Nanobody variants against an ABM domain-containing protein

The target is an ABM domain-containing protein from Pseudomonadota, or possibly one domain of it. Its site spans helices, strands and loop residues, and mixes nonpolar side chains with charged ones.

Target sequence: MPAQTEIIMSDQYALCVLLNIKPEHEEEFARRVSENVTETRKDEGLITFNYHKVVEAPIWILYEIWESKKHSDTHRLKPNVQEFFAQAERILAREPEIYQLEPSD

Starting nanobody, 119 residues: EVQLVESGGGLVQAGGSLRLSCAASGFTAFFIIMGWYRQAPGKQRVVVASIDTFFSTNYANSVKGRFTISRDNAKNTVYLQMNSLKPEDTAVYYCARAAPNGGKIIESWGQGTQVTVSS

A model of the two together, with the target as the first chain:
Amino acid sequence: MPAQTEIIMSDQYALCVLLNIKPEHEEEFARRVSENVTETRKDEGLITFNYHKVVEAPIWILYEIWESKKHSDTHRLKPNVQEFFAQAERILAREPEIYQLEPSD
Amino acid sequence: EVQLVESGGGLVQAGGSLRLSCAASGFTAFFIIMGWYRQAPGKQRVVVASIDTFFSTNYANSVKGRFTISRDNAKNTVYLQMNSLKPEDTAVYYCARAAPNGGKIIESWGQGTQVTVSS
């Protein structure tokens, strides 16, 4: 008999972030991503935190899921995240596109 | 260069609802914090709600559970849904933007929109 699995709604907090990088700053951005991932994987409540680079374009996509909004909020207060915010206008070609997501599966 | 345009104010009976909108245009810094403030006659302008580009929100205690701030980053627009309105909510409501990192320095204000709640 097939098992019936009920989808349980959660307090999970999910974001998609699209980042357009100035070509001359791509190497610096990649280093910052590596540091950001290393530090973020230590954070309480992290479920998913993955960067992907668009093939043949200076565009990166960050997909993140947290156990709660509070966990995400706490993460953003960390010094390395705040330092990136301070450098964003220099590194990015335009403001990031940031979308809050609902899990569909 | 930055313009903040509020809309949606008006007269409503106690217990009613209103939805305020604030459209931002012009050049803006990245990761700005948007908010709603209100000023009753003869009173200081005080914070009602704020929201950052990551949809993190803060509310004044007097409006928690009744008001909801939301943000459409694609339209550079912030909304305030006001439910269960009370006469004490009567004020001019201002849209505001602030520096990133939760700074308390307001960089720009809208012209304000009047909300009047009759008993």

Every structure and binding effect here is computed rather than measured. Numbering runs sequentially along each chain, not by an antibody scheme.

At the start, binder F30 and F31 in CDR1 lie around target A88 and P96. In CDR2, binder F54 and F55 meet target I98, while binder S56 hydrogen-bonds to target D73 and R76. CDR3 reaches target Q82. Each mutant is made from the best design so far and compared with it.

Q: What happens to binding in the N101Y mutant?

A: It is predicted to go up. In CDR3, asparagine touches and hydrogen-bonds to target Q82, whereas tyrosine rests on the target's helical F85 and A86. Binder F31 also picks up target F84 and binder P100 reaches target F85, though binder S56 loses its bond to target R76. Contact with this nonpolar patch seems worth more than the polar bonds given up. N101Y is carried forward.

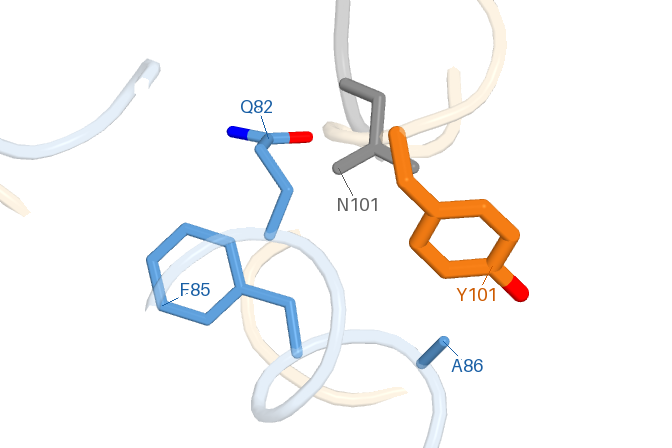
N101Y, with the old side chain gray, the new one orange, and target Q82, F85 and A86 blue. Each close-up shows one of several predicted models, with close polar atoms joined by dashes; some don't hold up in repeat predictions, and the text doesn't count them.

Q: True or false: relative to the best design so far, Y101R would favor binding.

A: False; it is predicted to disfavor binding. Arginine gives up tyrosine's packing on target F85 and A86 and finds no lasting partner. Some contacts form elsewhere, but binder F31 leaves target F84 and binder D52 loses a salt bridge to target R76. A charged side chain probably suits this nonpolar patch poorly.

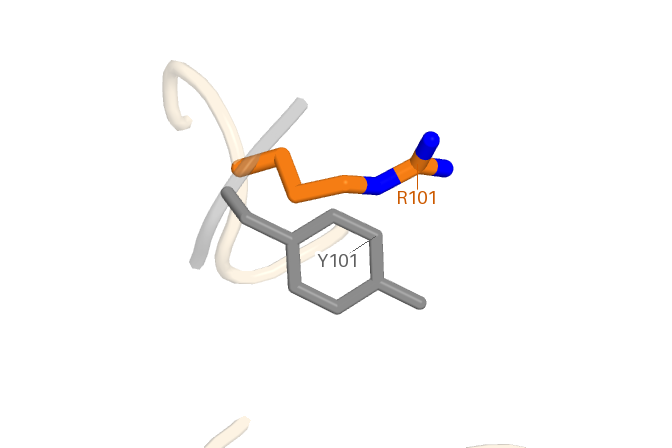
Y101R, with the old binder laid onto the new pose and no target residue near enough to draw.

Q: Should F54M be considered a gain-of-binding mutant?

A: No, predicted binding falls sharply. In CDR2, F54 sits against target L15, R76, F85 and I98, with a backbone hydrogen bond to target Y13. With methionine, the nanobody cannot be placed reliably. Both side chains are nonpolar, so the rigid, flat ring may be what fits between the target's strands and helices.

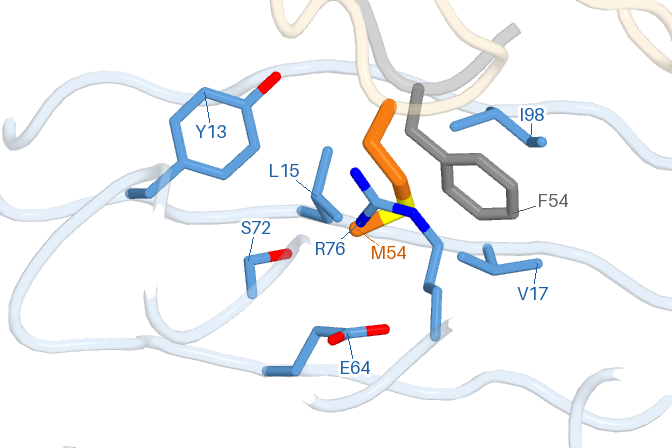
F54M laid onto the earlier design's pose, near target Y13, L15, R76 and I98.

Q: If the binder carried P100Y, would its binding get stronger?

A: Yes, it is modelled to get stronger. Proline at this CDR3 position touches only target F85. Tyrosine keeps that contact and also lies against target R76 and hydrogen-bonds to it, while binder D52 loses its salt bridge to that arginine. A ring with a polar tip plausibly serves both the nonpolar and the charged neighbor. P100Y is carried forward alongside N101Y.

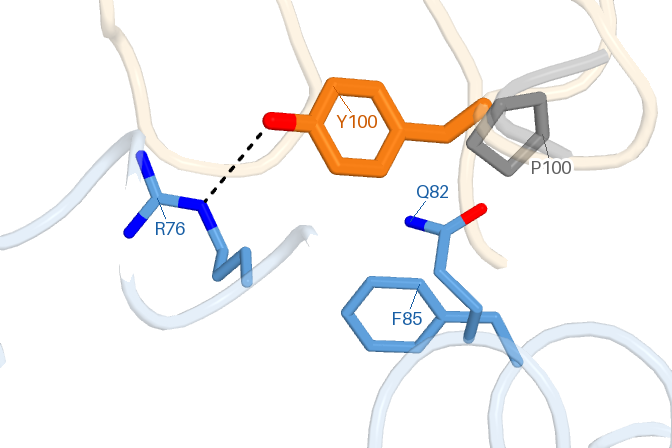
P100Y beside target R76, Q82 and F85.

Q: What would you expect if G102Q were applied to the binder?

A: Expect much weaker binding. This CDR3 glycine only grazes target Q82. Glutamine makes no consistent contact, and binder F55 loses its backbone hydrogen bond to target Y13. The contacts hardly explain so large a drop; perhaps the loop needs a backbone shape that glycine allows.

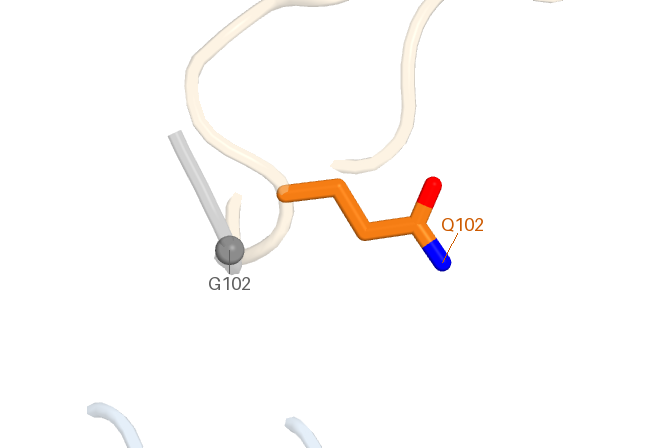
G102Q, with no target residue near enough to draw.

Q: Statement: T53L would impair recognition of the target. True?

A: True, predicted recognition is badly impaired. In CDR2, T53 leans on target I98, and the leucine mutant has no dependable bound arrangement. Although leucine is a natural partner for isoleucine, its extra bulk may crowd the loop against the target's strand.

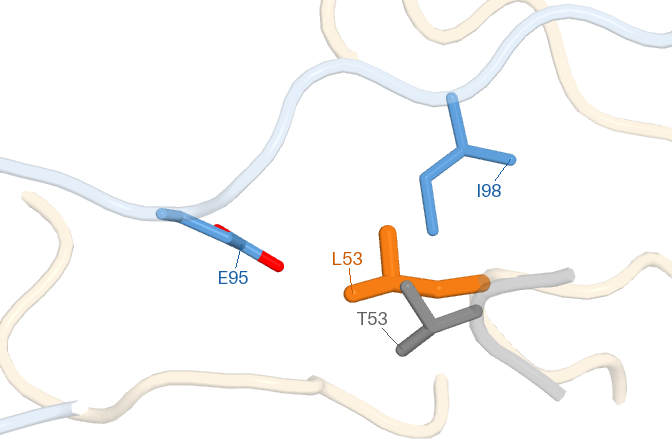
T53L beside target E95 and I98.

Q: What happens to binding in the S56D mutant?

A: It is predicted to go down steeply. In CDR2, S56 hydrogen-bonds to target K69 and D73, nestles against that lysine, and makes a backbone hydrogen bond to target Y13. Aspartate leaves the nanobody's placement uncertain. It may be too large for this polar spot, and its charge could also repel target D73.

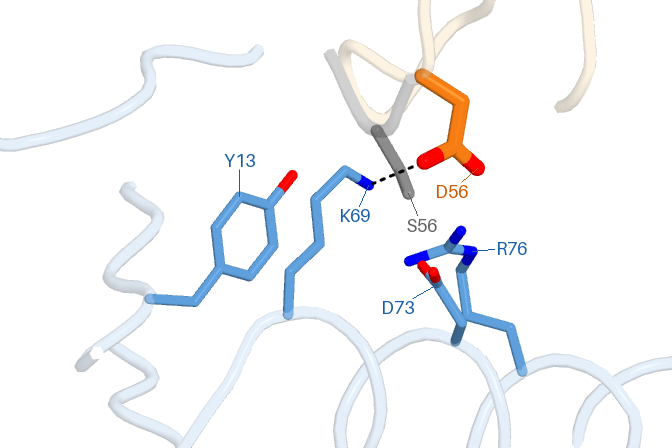
S56D among target Y13, K69, D73 and R76.

Q: True or false: relative to the best design so far, F30I would favor binding.

A: False; computed binding is far weaker. In CDR1, F30 contacts target A88, E89, L92, R94, E95 and P96, where a helix runs into a loop, and has a backbone hydrogen bond to target E89. No convincing complex emerges with isoleucine. A shorter, branched side chain probably cannot cover this surface as the ring does.

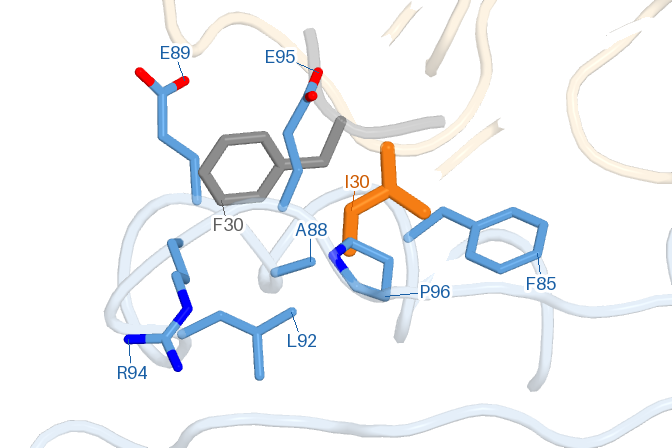
F30I among target F85, A88, E89, L92, R94, E95 and P96.

Q: Should S56E be considered a gain-of-binding mutant?

A: No, it suffers a large predicted loss. Serine's hydrogen bonds to target Y13, K69 and D73 give way to an unresolved binding position. Glutamate reaches farther than aspartate but fails to rescue the design, which again suggests too little room, perhaps with charge repulsion added.

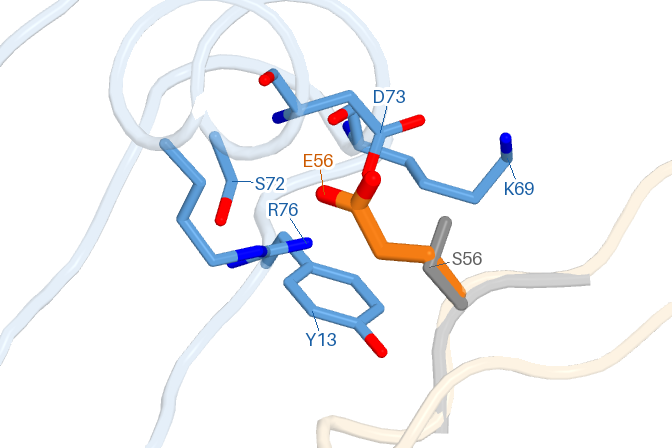
S56E laid onto the earlier design's pose, near target Y13, K69, S72, D73 and R76.

Q: If the binder carried S56R, would its binding get stronger?

A: No, it is predicted to weaken greatly. Arginine could in principle replace serine's hydrogen bond to target D73 with a salt bridge, yet the mutant finds no trustworthy fit. Target K69 and R76 may repel it, but since both charges fare badly here, size is the likelier common cause.

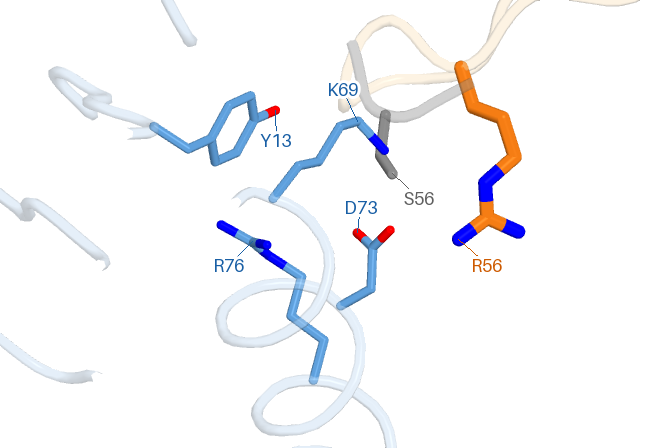
S56R among target Y13, K69, D73 and R76.

Q: What would you expect if S56I were applied to the binder?

A: Expect far weaker binding. Isoleucine has no hydroxyl to take over serine's bonds to target K69 and D73, and where the nanobody sits becomes unclear. This replacement is uncharged, which supports the idea that the position needs something small and polar.

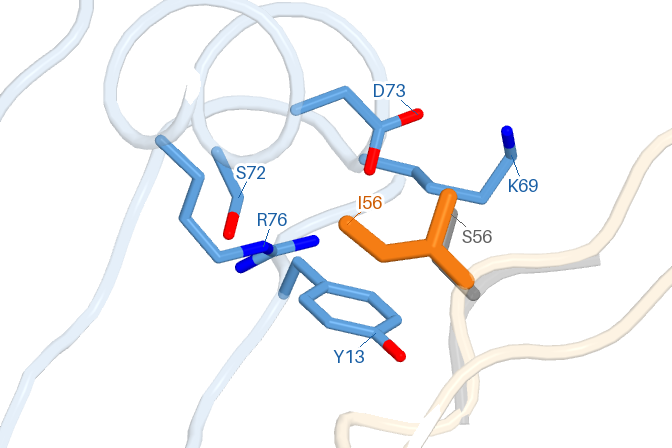
S56I laid onto the earlier design's pose, near target Y13, K69, S72, D73 and R76.

Q: Statement: Y100F would impair recognition of the target. True?

A: True, modelled recognition is severely impaired. The CDR3 ring still touches target F85, but both the hydrogen bond and the packing with target R76 disappear. Only a hydroxyl is removed, so tyrosine's advantage here probably rests on that group holding the ring and the arginine together.

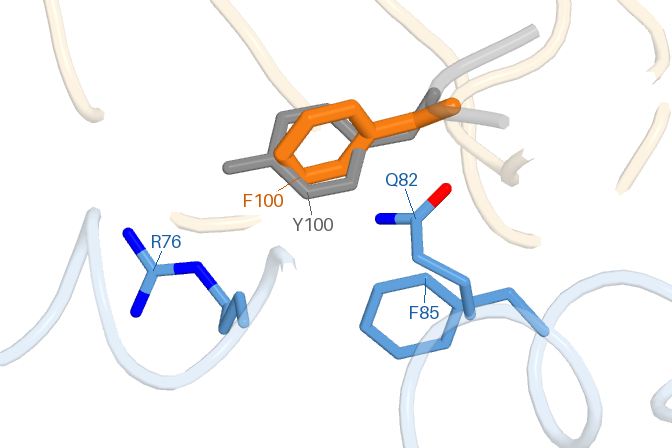
Y100F beside target R76, Q82 and F85.

Q: What happens to binding in the D52A mutant?

A: It is predicted to drop a long way. In CDR2, D52 lies near the like-charged target D73, so alanine might seem a relief, yet it yields no reliable complex. The contacts do not explain this. Aspartate may help to hold the shape of its own loop.

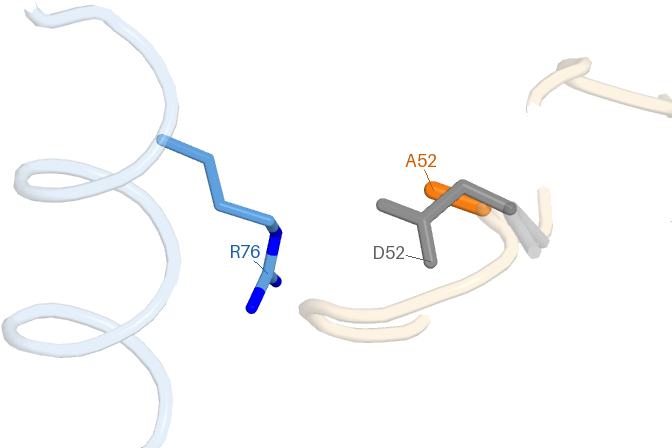
D52A laid onto the earlier design's pose, near target R76.

Q: True or false: relative to the best design so far, S56W would favor binding.

A: False; it is expected to disfavor binding strongly. Tryptophan puts the largest side chain where serine fits against target Y13, K69 and D73, and the nanobody has no well-defined placement. Acidic, basic, aliphatic and aromatic replacements all fare badly, and all are larger than serine, which points to tight space.

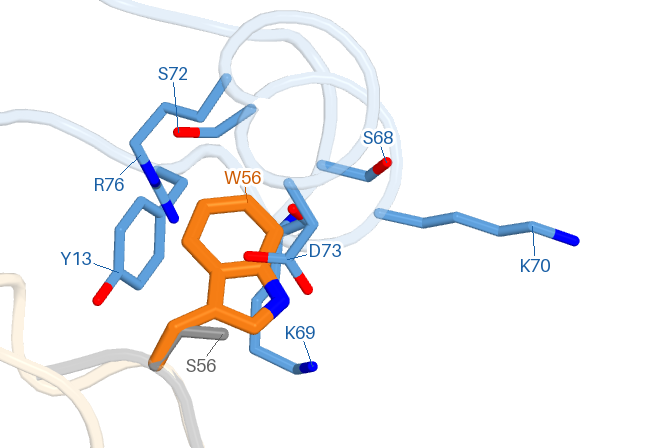
S56W laid onto the earlier design's pose, with target residues including Y13, K69, D73 and R76.

Q: Should F31L be considered a gain-of-binding mutant?

A: No, it loses heavily in predicted binding. In CDR1, F31 contacts target F84, F85, A88 and P96, of which leucine keeps only F85. The nanobody shifts: binder F30 leaves target E89 and R94 and touches target F85, while binder F27 takes up the vacated pair. The ring at 31 appears to keep its neighbor seated too.

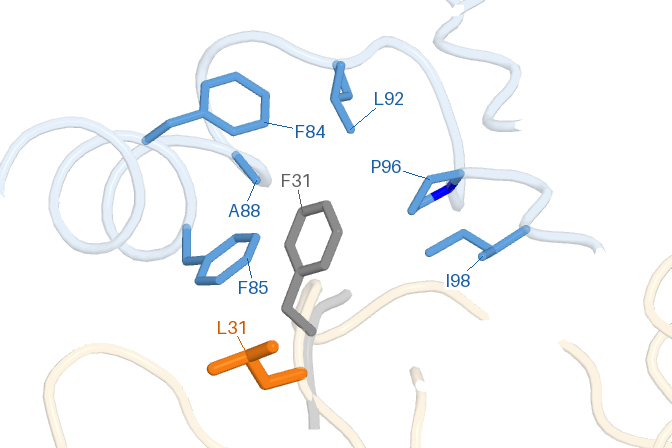
F31L among target F84, F85, A88, L92, P96 and I98.

Q: If the binder carried F31I, would its binding get stronger?

A: No, it is computed to weaken greatly. Isoleucine loses all of phenylalanine's packing and merely brushes target E95. The nanobody shifts again, and binder F30 loses target E89 and R94. New contacts, including binder F55 with target L15 and Y99, do not compensate. As with leucine, being nonpolar seems insufficient without the ring's shape.

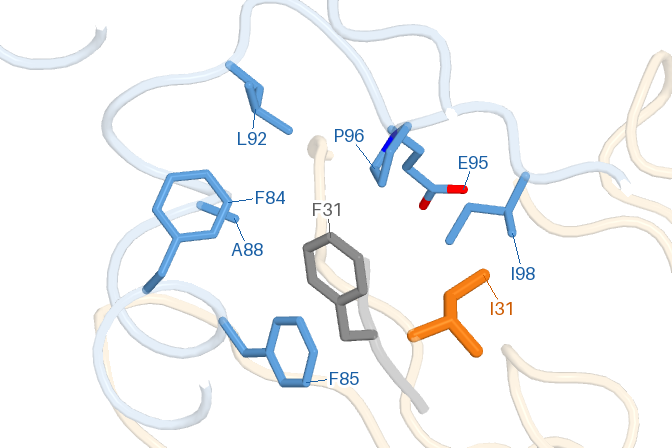
F31I with target residues including F84, F85, A88, E95 and P96.

Q: What would you expect if Y101A were applied to the binder?

A: Expect roughly unchanged binding. Alanine at this CDR3 position touches target F85 and A86, as tyrosine does. The ring thus seems dispensable, and what likely counts is reaching this patch, which asparagine and arginine do not. With no clear gain, the design keeps Y101.

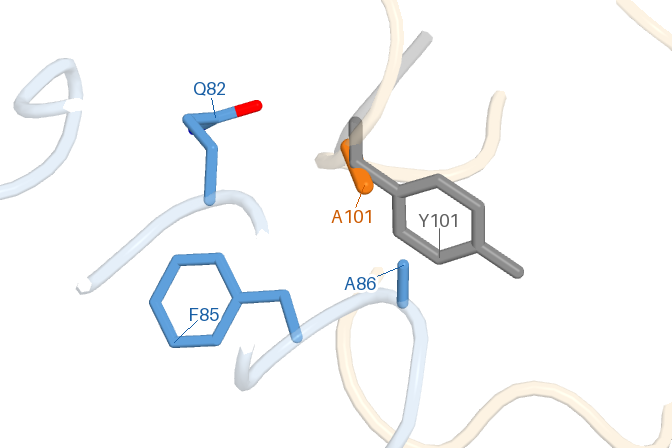
Y101A beside target Q82, F85 and A86.

Q: Statement: F30Y would impair recognition of the target. True?

A: True, and the predicted loss is large. Phenylalanine fits among target residues including A88, L92 and P96, but adding a hydroxyl to this CDR1 ring leaves the complex poorly defined. The niche may offer that group neither room nor a hydrogen-bond partner.

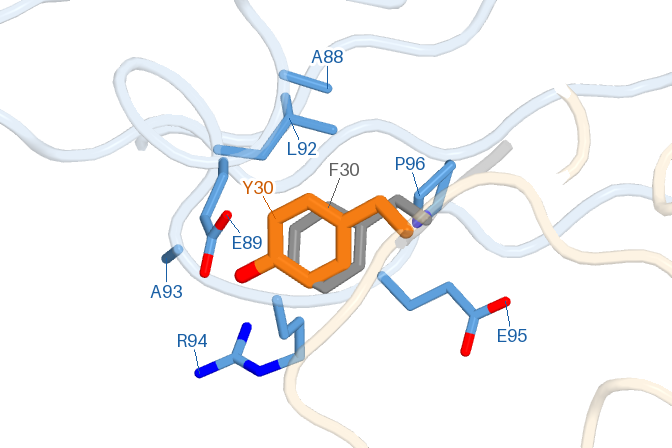
F30Y among target A88, E89, L92, A93, R94, E95 and P96.

The best design overall is N101Y+P100Y. Its predicted binding is far better than that of the start, with moderate confidence in the modelled interface.

Final sequence: EVQLVESGGGLVQAGGSLRLSCAASGFTAFFIIMGWYRQAPGKQRVVVASIDTFFSTNYANSVKGRFTISRDNAKNTVYLQMNSLKPEDTAVYYCARAAYYGGKIIESWGQGTQVTVSS

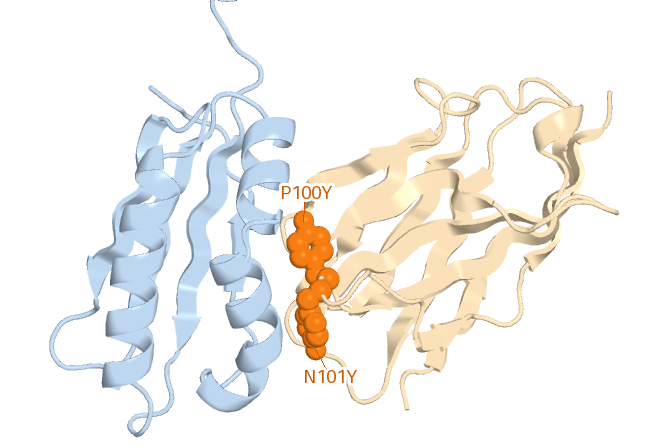
The final complex, with the target pale blue, the binder pale orange and the side chains of N101Y+P100Y as orange spheres.

The predictions favor phenylalanine at binder positions 30 and 31, against the target's helix and loop from F84 to P96, and at binder position 54, against target L15, R76, F85 and I98. In CDR2 they favor a small, hydrogen-bonding serine at 56, facing target K69 and D73, with D52 and T53 retained in the binder. Binder F55 and T57 also make contacts, but no mutant tests them. In CDR3 they favor tyrosine at 100 to engage target R76, tyrosine or alanine at 101 to touch target F85 and A86, and glycine at 102.

In the binder, they disfavor losing the rings at 30, 31 or 54, adding a hydroxyl at 30 or removing it at 100, trimming 52 to alanine, placing arginine at 101, and adding bulk at 53, 56 or 102.